# A nanobody against a Myxococcales four-helix bundle protein

The surface this nanobody covers lies on a four-helix bundle protein from a Myxococcales bacterium, where two helices and their adjoining loops present aromatic side chains bordered by arginines. All structures and binding outcomes described here are computed rather than measured.

Target sequence: MSLRIQTTALEVISLLRPLMPRLRRFDSSLANQIARSASSVALNIGEGEHSSGGTRRQRYLSAAGSANETCSALKVALAWGYLQRQDCEVLFQRLDHILAVLWKLTRTA

Starting nanobody sequence: QVQLQESGGGLVQPGGSLRLSCSASGSKKIFNMMGWYRQALGKQRELVANINSKGYTNYIDSVKGRFTISRDNAKNMVYLQMNSLKPEDTAVYFCNAKNAPGSNPALIEQYWGQGTQVTVSS

Modelled complex:
């Protein structure tokens, strides 16, 4: 059902992986925040897949919150110059896709 | 009042070298991040290189091995040594400095210089 967005969430982690050494050298706190929030997207999607009703909806809302946090932290990294726009273009596209699907899954019962 | 002033731009042949300098006045604080950005005609401004207060550096792939960023914290200066210049390096180069007021790293004060033209042509 939403297995495809869990795959997309794992792809986000894969895209982040080569950026993490540079982020950690510049700002380890921000780097850790990005790693945790990106992992939380995938974990909450996975838990939602094994739940139903209101519990499933709650997990998907948490995944959306974590995806928004990941986007915000990446924007902070861009503002500091730790990353460039082209480092993040595909990341933002994938996170926006995840958010759009999660919005559809949580808007109505 | 923080002011950034670039120097060292000019016209150079392909394969040549230039050294850009940027001085920061109006602040005695060491900036958390200093760097060089460039904007070619008709394109968006892009990072070239930056360097934090501890000396850690980052470069875009197209300049790695050719450009070297350095800073002198005591003089509030940042430098860009540009070797093996190519026509693709033609742009206005801007000095940038960033600092966070207080303890919130998401609050960023940044300052820009006016830019210095670098032209690489035969």
């Amino acid at each position: 059902m939403s297995l495809r967005i869990q795959t997309t969430a794992l792809e986000v982690i894969s895209l982040l992986r080569p950026l993490m050494p540079r982020l950690r050298r510049f700002d380890s706190s921000l780097a850790n925040q990005i790693a945790r929030s990106a992992s939380s997207v995938a974990l909450n999607i996975g838990e939602g897949e094994h739940s139903s009703g209101g519990t499933r909806r709650q997990r998907y809302l948490s995944a959306a919150g974590s995806a928004n946090e990941t986007c915000s932290a990446l924007k902070v990294a861009l503002a500091w110059g730790y990353l460039q726009r082209q480092d993040c273009e595909v990341l933002f596209q994938r996170l926006d896709h995840i958010l759009a699907v999660l919005w559809k899954l949580t808007r109505t019962a | 009042q923080v002011q950034l002033q670039e120097s060292g731009g000019g016209l150079v042949q392909p394969g040549g070298s230039l050294r850009l300098s940027c001085s920061a006045s109006g602040s005695k604080k060491i900036f958390n991040m200093m760097g060089w950005y460039r904007q070619a005609l008709g394109k968006q401004r892009e990072l070239v290189a930056n360097i934090n207060s501890k000396g850690y550096t980052n470069y875009i792939d197209s300049v790695k091995g050719r450009f070297t960023i350095s800073r002198d914290n005591a003089k509030n200066m940042v430098y860009l040594q540009m070797n093996s210049l190519k026509p693709e390096d033609t742009a206005v180069y801007f000095c940038n400095a960033k600092n966070a007021p207080g303890s919130n790293p998401a609050l960023i004060e940044q300052y820009w210089g006016q830019g210095t033209q670098v032209t690489v042509s035969s």

Numbering is sequential along each chain and follows no antibody scheme. Initially, the binder's CDR2 meets target R22, R25, F26 and G81, CDR3 meets A79 and W80, and CDR1 touches F26, W80 and Y82. Each trial mutates the binder and is compared with the reference, the best design up to that point.

## The aromatic side chains F26 and W80

Trial 1 makes N52A in CDR2, where the asparagine packs against target F26. Variant N52A, modelled against the target, gives a predicted loss in affinity. It cannot be placed with confidence, so its contacts are unknown, but alanine may be too short to preserve the packing.

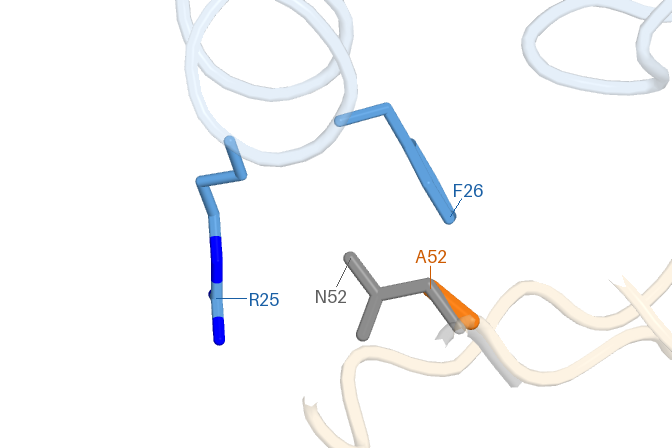
N52A beside target R25 and F26, with the old side chain in gray, the new one in orange and target residues in blue. Only one of the repeated predictions is pictured each time, with dashes for its possible hydrogen bonds; the description keeps to bonds found in a majority of the models.

Trial 2 combines N99E and I108R in CDR3. N99 only grazes target W80, while I108 rests on A79 and W80. The variant shows much poorer predicted binding and no reliable pose. Arginine on a nonpolar patch is a plausible cause, although the two mutations cannot be separated.

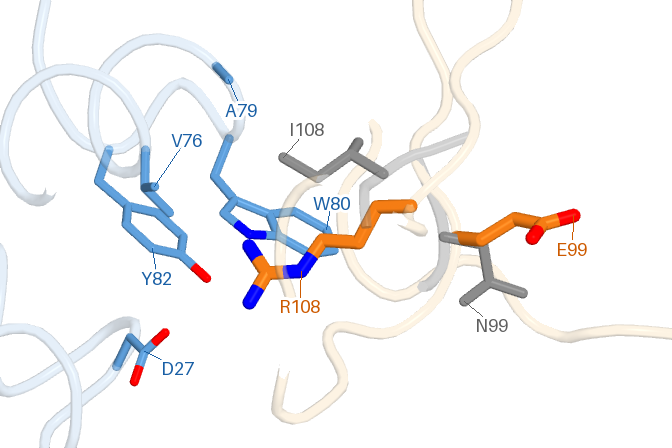
N99E and I108R, laid onto the earlier design's pose, with target D27, V76, A79, W80 and Y82.

Trial 3 makes K98T, replacing a CDR3 lysine that lies against target W80. With this mutation, the binder's predicted affinity falls sharply and its placement becomes uncertain. Lysine's long hydrocarbon stem can cover an indole ring in a way that short, branched threonine probably cannot.

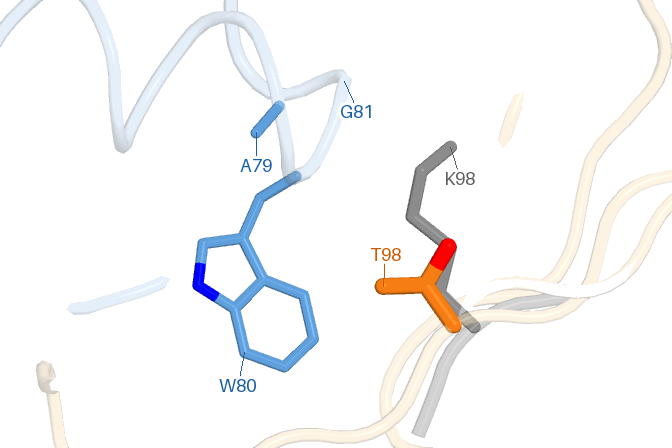
K98T with target A79, W80 and G81.

Trial 4 pairs K98N with N99L, changing the same lysine and its neighbour at the fringe of target W80. In this variant, the modelled interaction is greatly weakened, again without a dependable pose. Shortening residue 98 would explain both this result and the previous one, but the leucine may contribute.

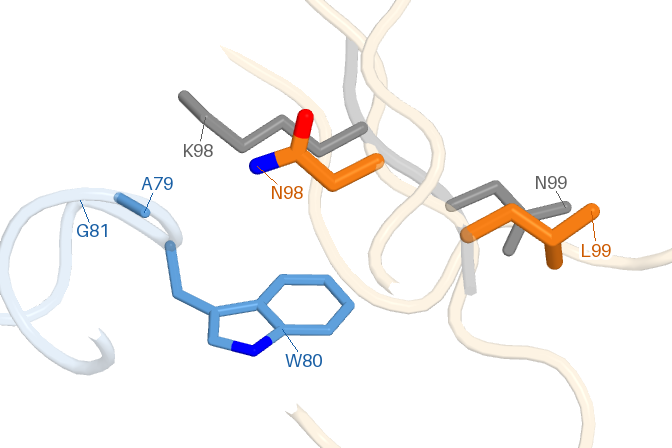
K98N and N99L with target A79, W80 and G81.

## The R22 edge and the rim of W80

Trial 5 makes N58Q in CDR2, where the asparagine hydrogen-bonds to target R22 and packs against R22 and F26. Variant N58Q gives essentially no change in computed affinity, and the reference keeps N58. Glutamine retains the packing and bonds to the backbone of target Y82 instead of R22, apparently an even exchange.

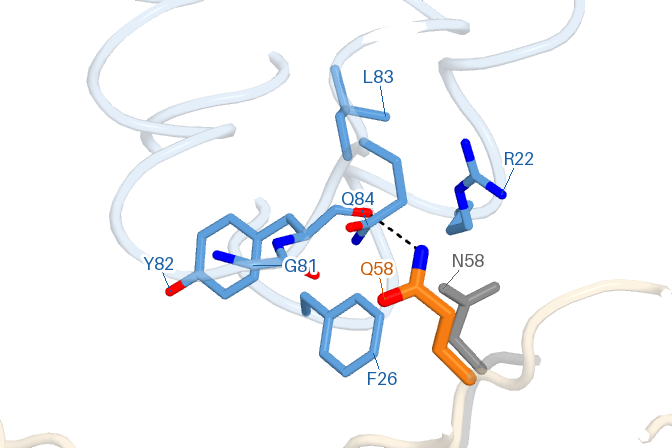
N58Q with target R22, F26, G81, Y82 and Q84.

Trial 6 makes I108Y at the binder's contact with target A79 and W80. The I108Y variant shows far poorer predicted binding. No trustworthy pose emerges, though a tyrosine ring may simply be too large for the space the isoleucine occupies.

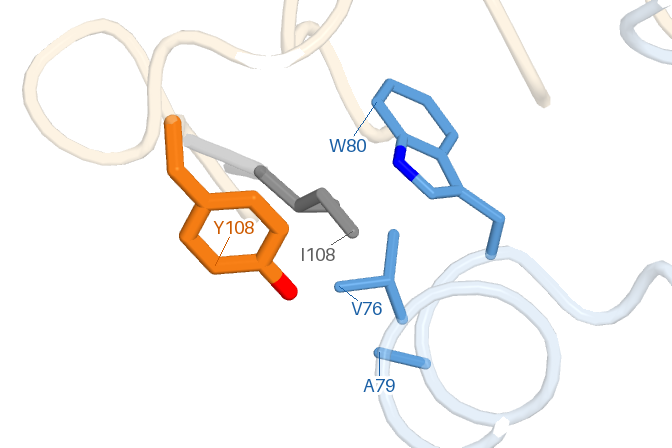
I108Y with target V76, A79 and W80.

Trial 7 makes N99Q, lengthening the side chain that brushes target W80. Where N99Q is made, predicted affinity climbs, and the variant becomes the reference. Glutamine touches W80 just as lightly, so the contacts do not explain the gain.

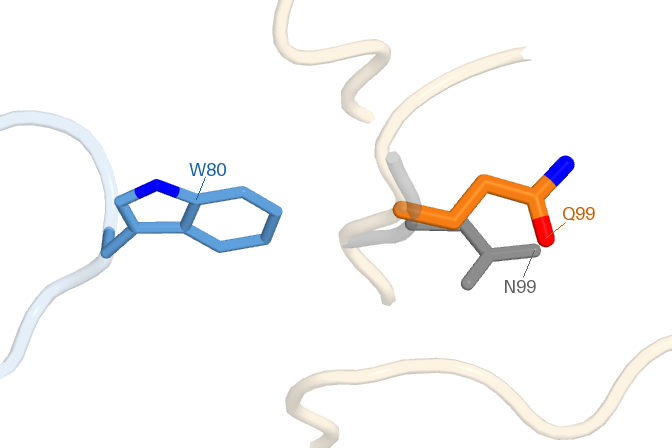
N99Q with target W80.

Trial 8 combines P105R and I108V in CDR3. P105 has no lasting contact with the target, and I108 sits on A79 and W80. The modelled interaction is strengthened, and both mutations are carried forward. R105 hydrogen-bonds to target Y82 and makes a backbone hydrogen bond with W80, while V108 keeps the isoleucine's packing partners. The added bonds are a likely source of the gain, but neither mutation is tested alone.

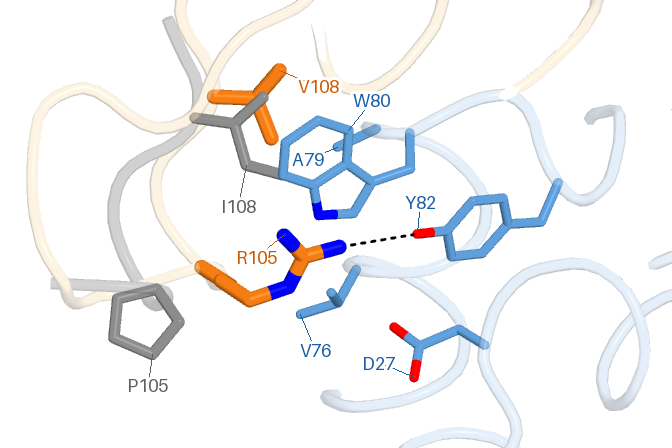
P105R and I108V with target D27, V76, A79, W80 and Y82.

Trial 9 makes V108L, enlarging the side chain on target A79 and W80. Variant V108L gives a loss in computed affinity, so valine stays. Leucine touches the same two residues, and binder R105 even gains packing against W80. The contacts leave the loss unexplained, although this and the tyrosine result suggest that the site suits a compact side chain.

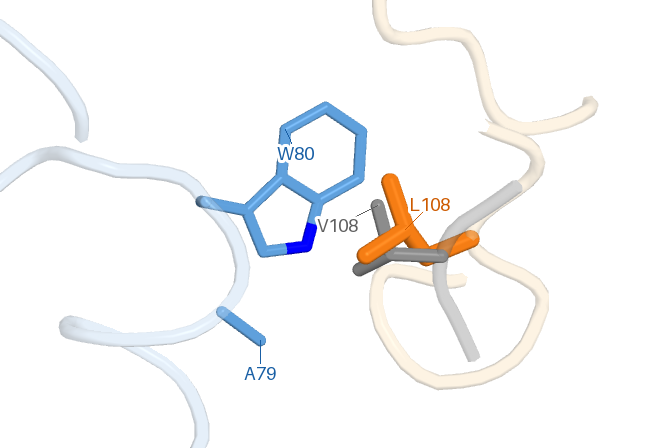
V108L with target A79 and W80.

## The R22 to D27 stretch

Trial 10 makes N58V, removing the amide that bonds to target R22 and lies against R22 and F26. The N58V variant shows much poorer predicted binding and cannot be positioned reliably. Since glutamine is tolerated here, the position probably needs the reach or hydrogen bonding of an amide, which valine lacks.

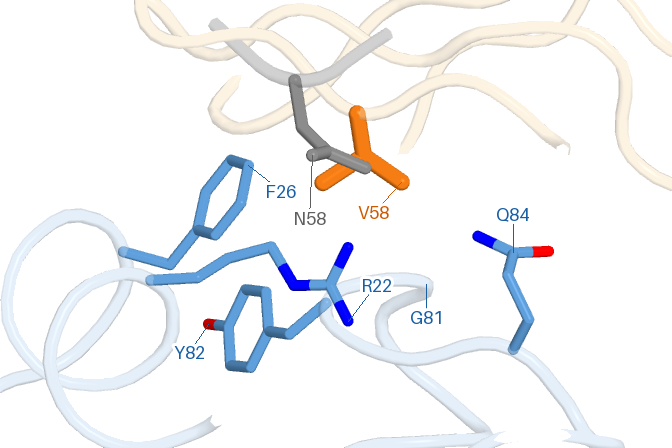
N58V with target R22, F26, G81, Y82 and Q84.

Trial 11 makes Y56A in CDR2, where the tyrosine now packs against target R25 and F26. With this mutation, predicted affinity rises, and A56 enters the reference. Alanine still touches both residues. The ring therefore appears dispensable, and removing it may let the loop settle more comfortably against the helix.

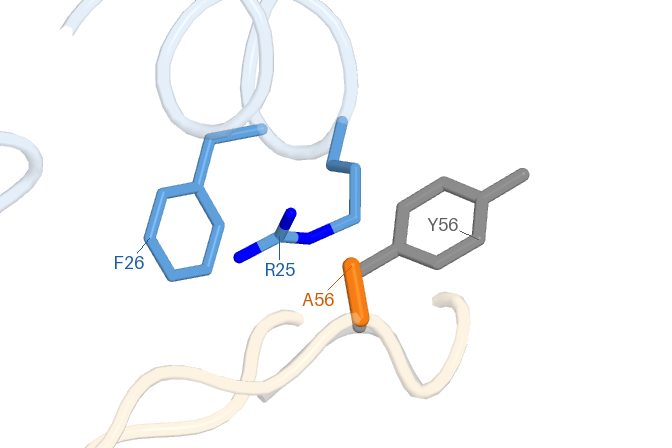
Y56A with target R25 and F26.

Trial 12 combines N58S and R105I. In the current reference, N58 packs against target R22 and F26, while R105 forms a salt bridge with target D27 and a backbone hydrogen bond with W80. In this variant, the computed interaction is greatly weakened. S58 retains both packing partners, whereas I105 merely rests on W80. Losing the salt bridge and hydrogen bond is the likeliest cause, though the shorter residue 58 may share responsibility.

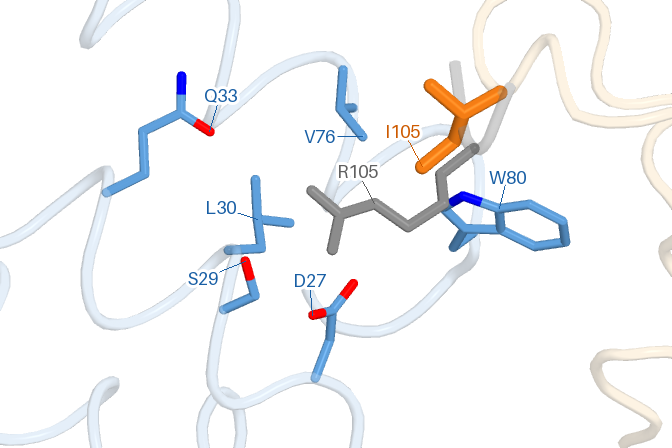
R105I with target D27, S29, L30, Q33, V76 and W80.

Trial 13 makes N52L, replacing the asparagine against target F26 with a nonpolar residue of similar size. Variant N52L gives a large predicted loss in affinity and no credible pose. With alanine also unfavorable, the position seems to depend on asparagine's polar group or precise shape, despite its aromatic neighbour.

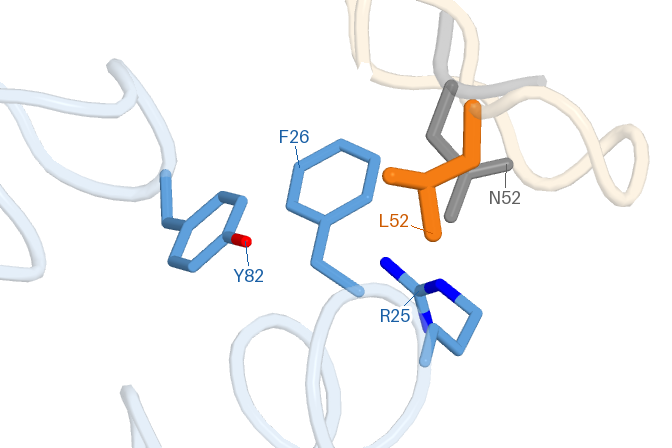
N52L with target R25, F26 and Y82.

## The periphery and the loop contacts around W80 and F26

Trial 14 makes S53K at a CDR2 position with no persistent target contact. The S53K variant shows about the same predicted binding and is not kept. Lysine finds no stable partner either, which suggests that the position faces solvent.

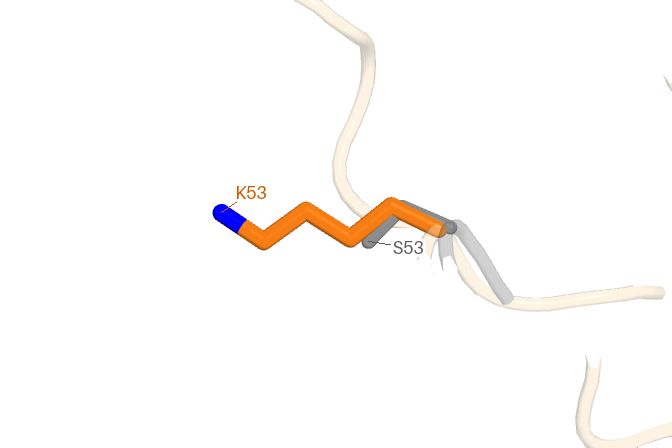
S53K, with no target residue close enough to be drawn.

Trial 15 makes L107E in CDR3, where the leucine only skims target W80. Where L107E is made, expected affinity is roughly preserved, and the reference keeps L107. Glutamate has no regular contact with the target, so the leucine's light touch probably contributes little.

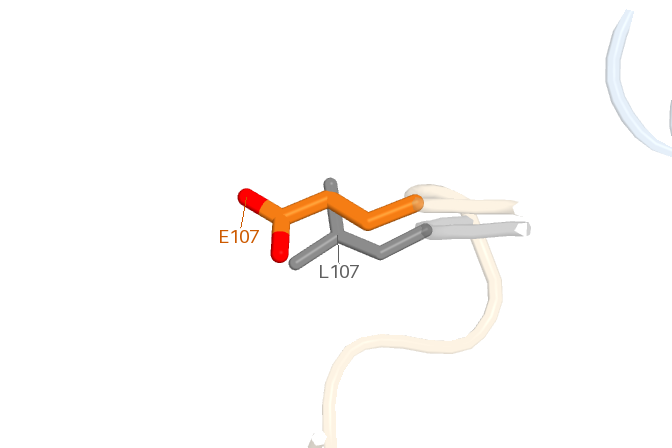
L107E, with no target residue near enough to be shown.

Trial 16 combines N32E in CDR1 with A100S in CDR3, changing two residues that pack against target W80. The modelled interaction is strengthened, and both mutations join the reference. E32 and S100 still lie against W80 and gain no new partners, so the contacts neither explain the improvement nor assign it to one mutation.

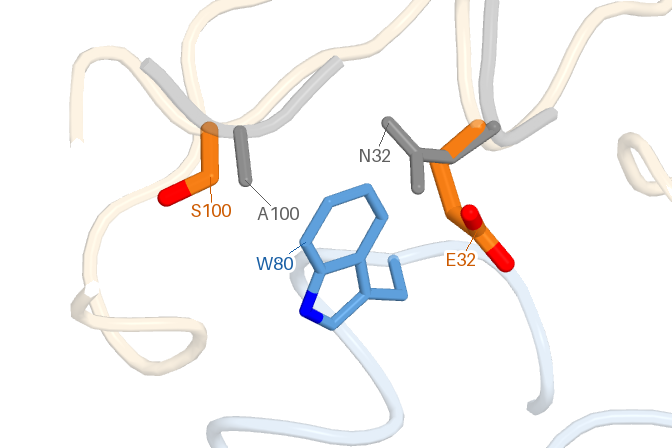
N32E and A100S with target W80.

Trial 17 makes A56D, changing the alanine on target R25 and F26. Variant A56D gives a loss in predicted affinity. Aspartate keeps the F26 contact but loses R25 instead of forming a salt bridge with it. Binder N52 also loses a hydrogen bond that it makes to the F26 backbone in the reference, suggesting that the carboxylate disturbs the loop's fit.

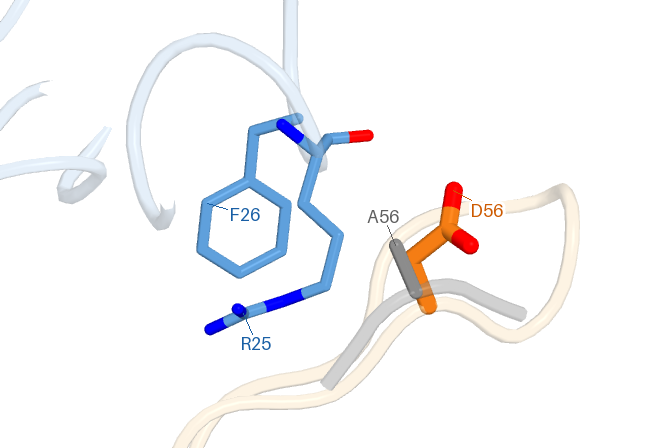
A56D with target R25 and F26.

Trial 18 makes N50D in CDR2, where the asparagine hydrogen-bonds to the backbone of target G81. The N50D variant shows far poorer predicted binding, and its pose is unresolved. Aspartate has nearly the same shape but cannot donate a hydrogen bond, so it may leave a negative charge facing a backbone carbonyl.

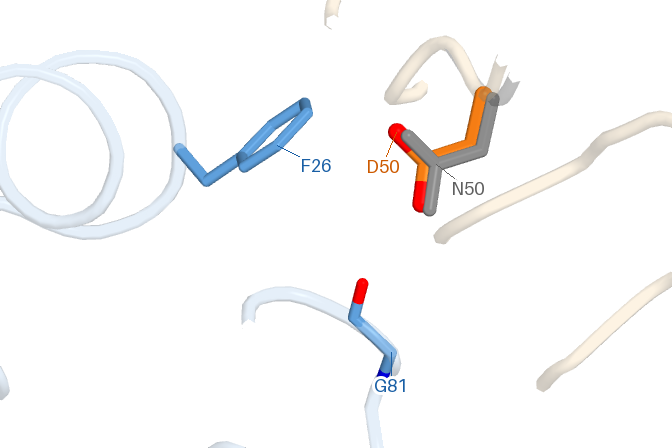
N50D with target F26 and G81.

## The resulting interface

The best design is the one from trial 16, carrying N32E, Y56A, N99Q, A100S, P105R and I108V. Its predicted binding is far better than that of the starting nanobody, and its interface is modelled with confidence.

Final nanobody sequence: QVQLQESGGGLVQPGGSLRLSCSASGSKKIFEMMGWYRQALGKQRELVANINSKGATNYIDSVKGRFTISRDNAKNMVYLQMNSLKPEDTAVYFCNAKQSPGSNRALVEQYWGQGTQVTVSS

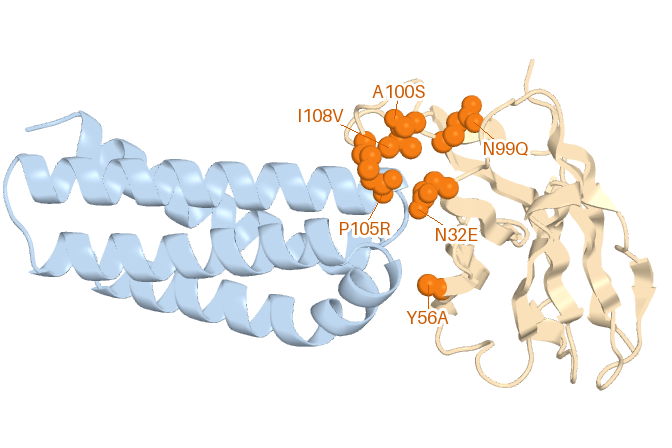
The whole final complex, with the target in pale blue, the binder in pale orange and side chains that differ from the start as orange spheres.

## What the target wants from a binder

The predictions favor close coverage of target W80, here by binder E32, K98, S100, R105 and V108. Position 98 does best with its long lysine, and position 108 with a compact aliphatic residue such as valine. Arginine at 105 appears well suited to bridging target D27, W80 and Y82. Glutamine is preferred to asparagine at 99, and the E32 and S100 pair is favorable, both for reasons the contacts do not reveal.

Around target F26, the predictions favor neutral amides and little bulk: binder N50 and N52 to bond with the backbone of target G81 and F26, asparagine or glutamine at 58, and alanine at 56. Binder M33 on target F26 and Y82, and L47 on Q84, complete the interface but are untested. Binder positions 53 and 107 tolerate the charged residues tried. The predictions argue against shortening K98, placing leucine or tyrosine at 108, using nonpolar replacements at 52 or 58, and introducing aspartate at 50 or 56.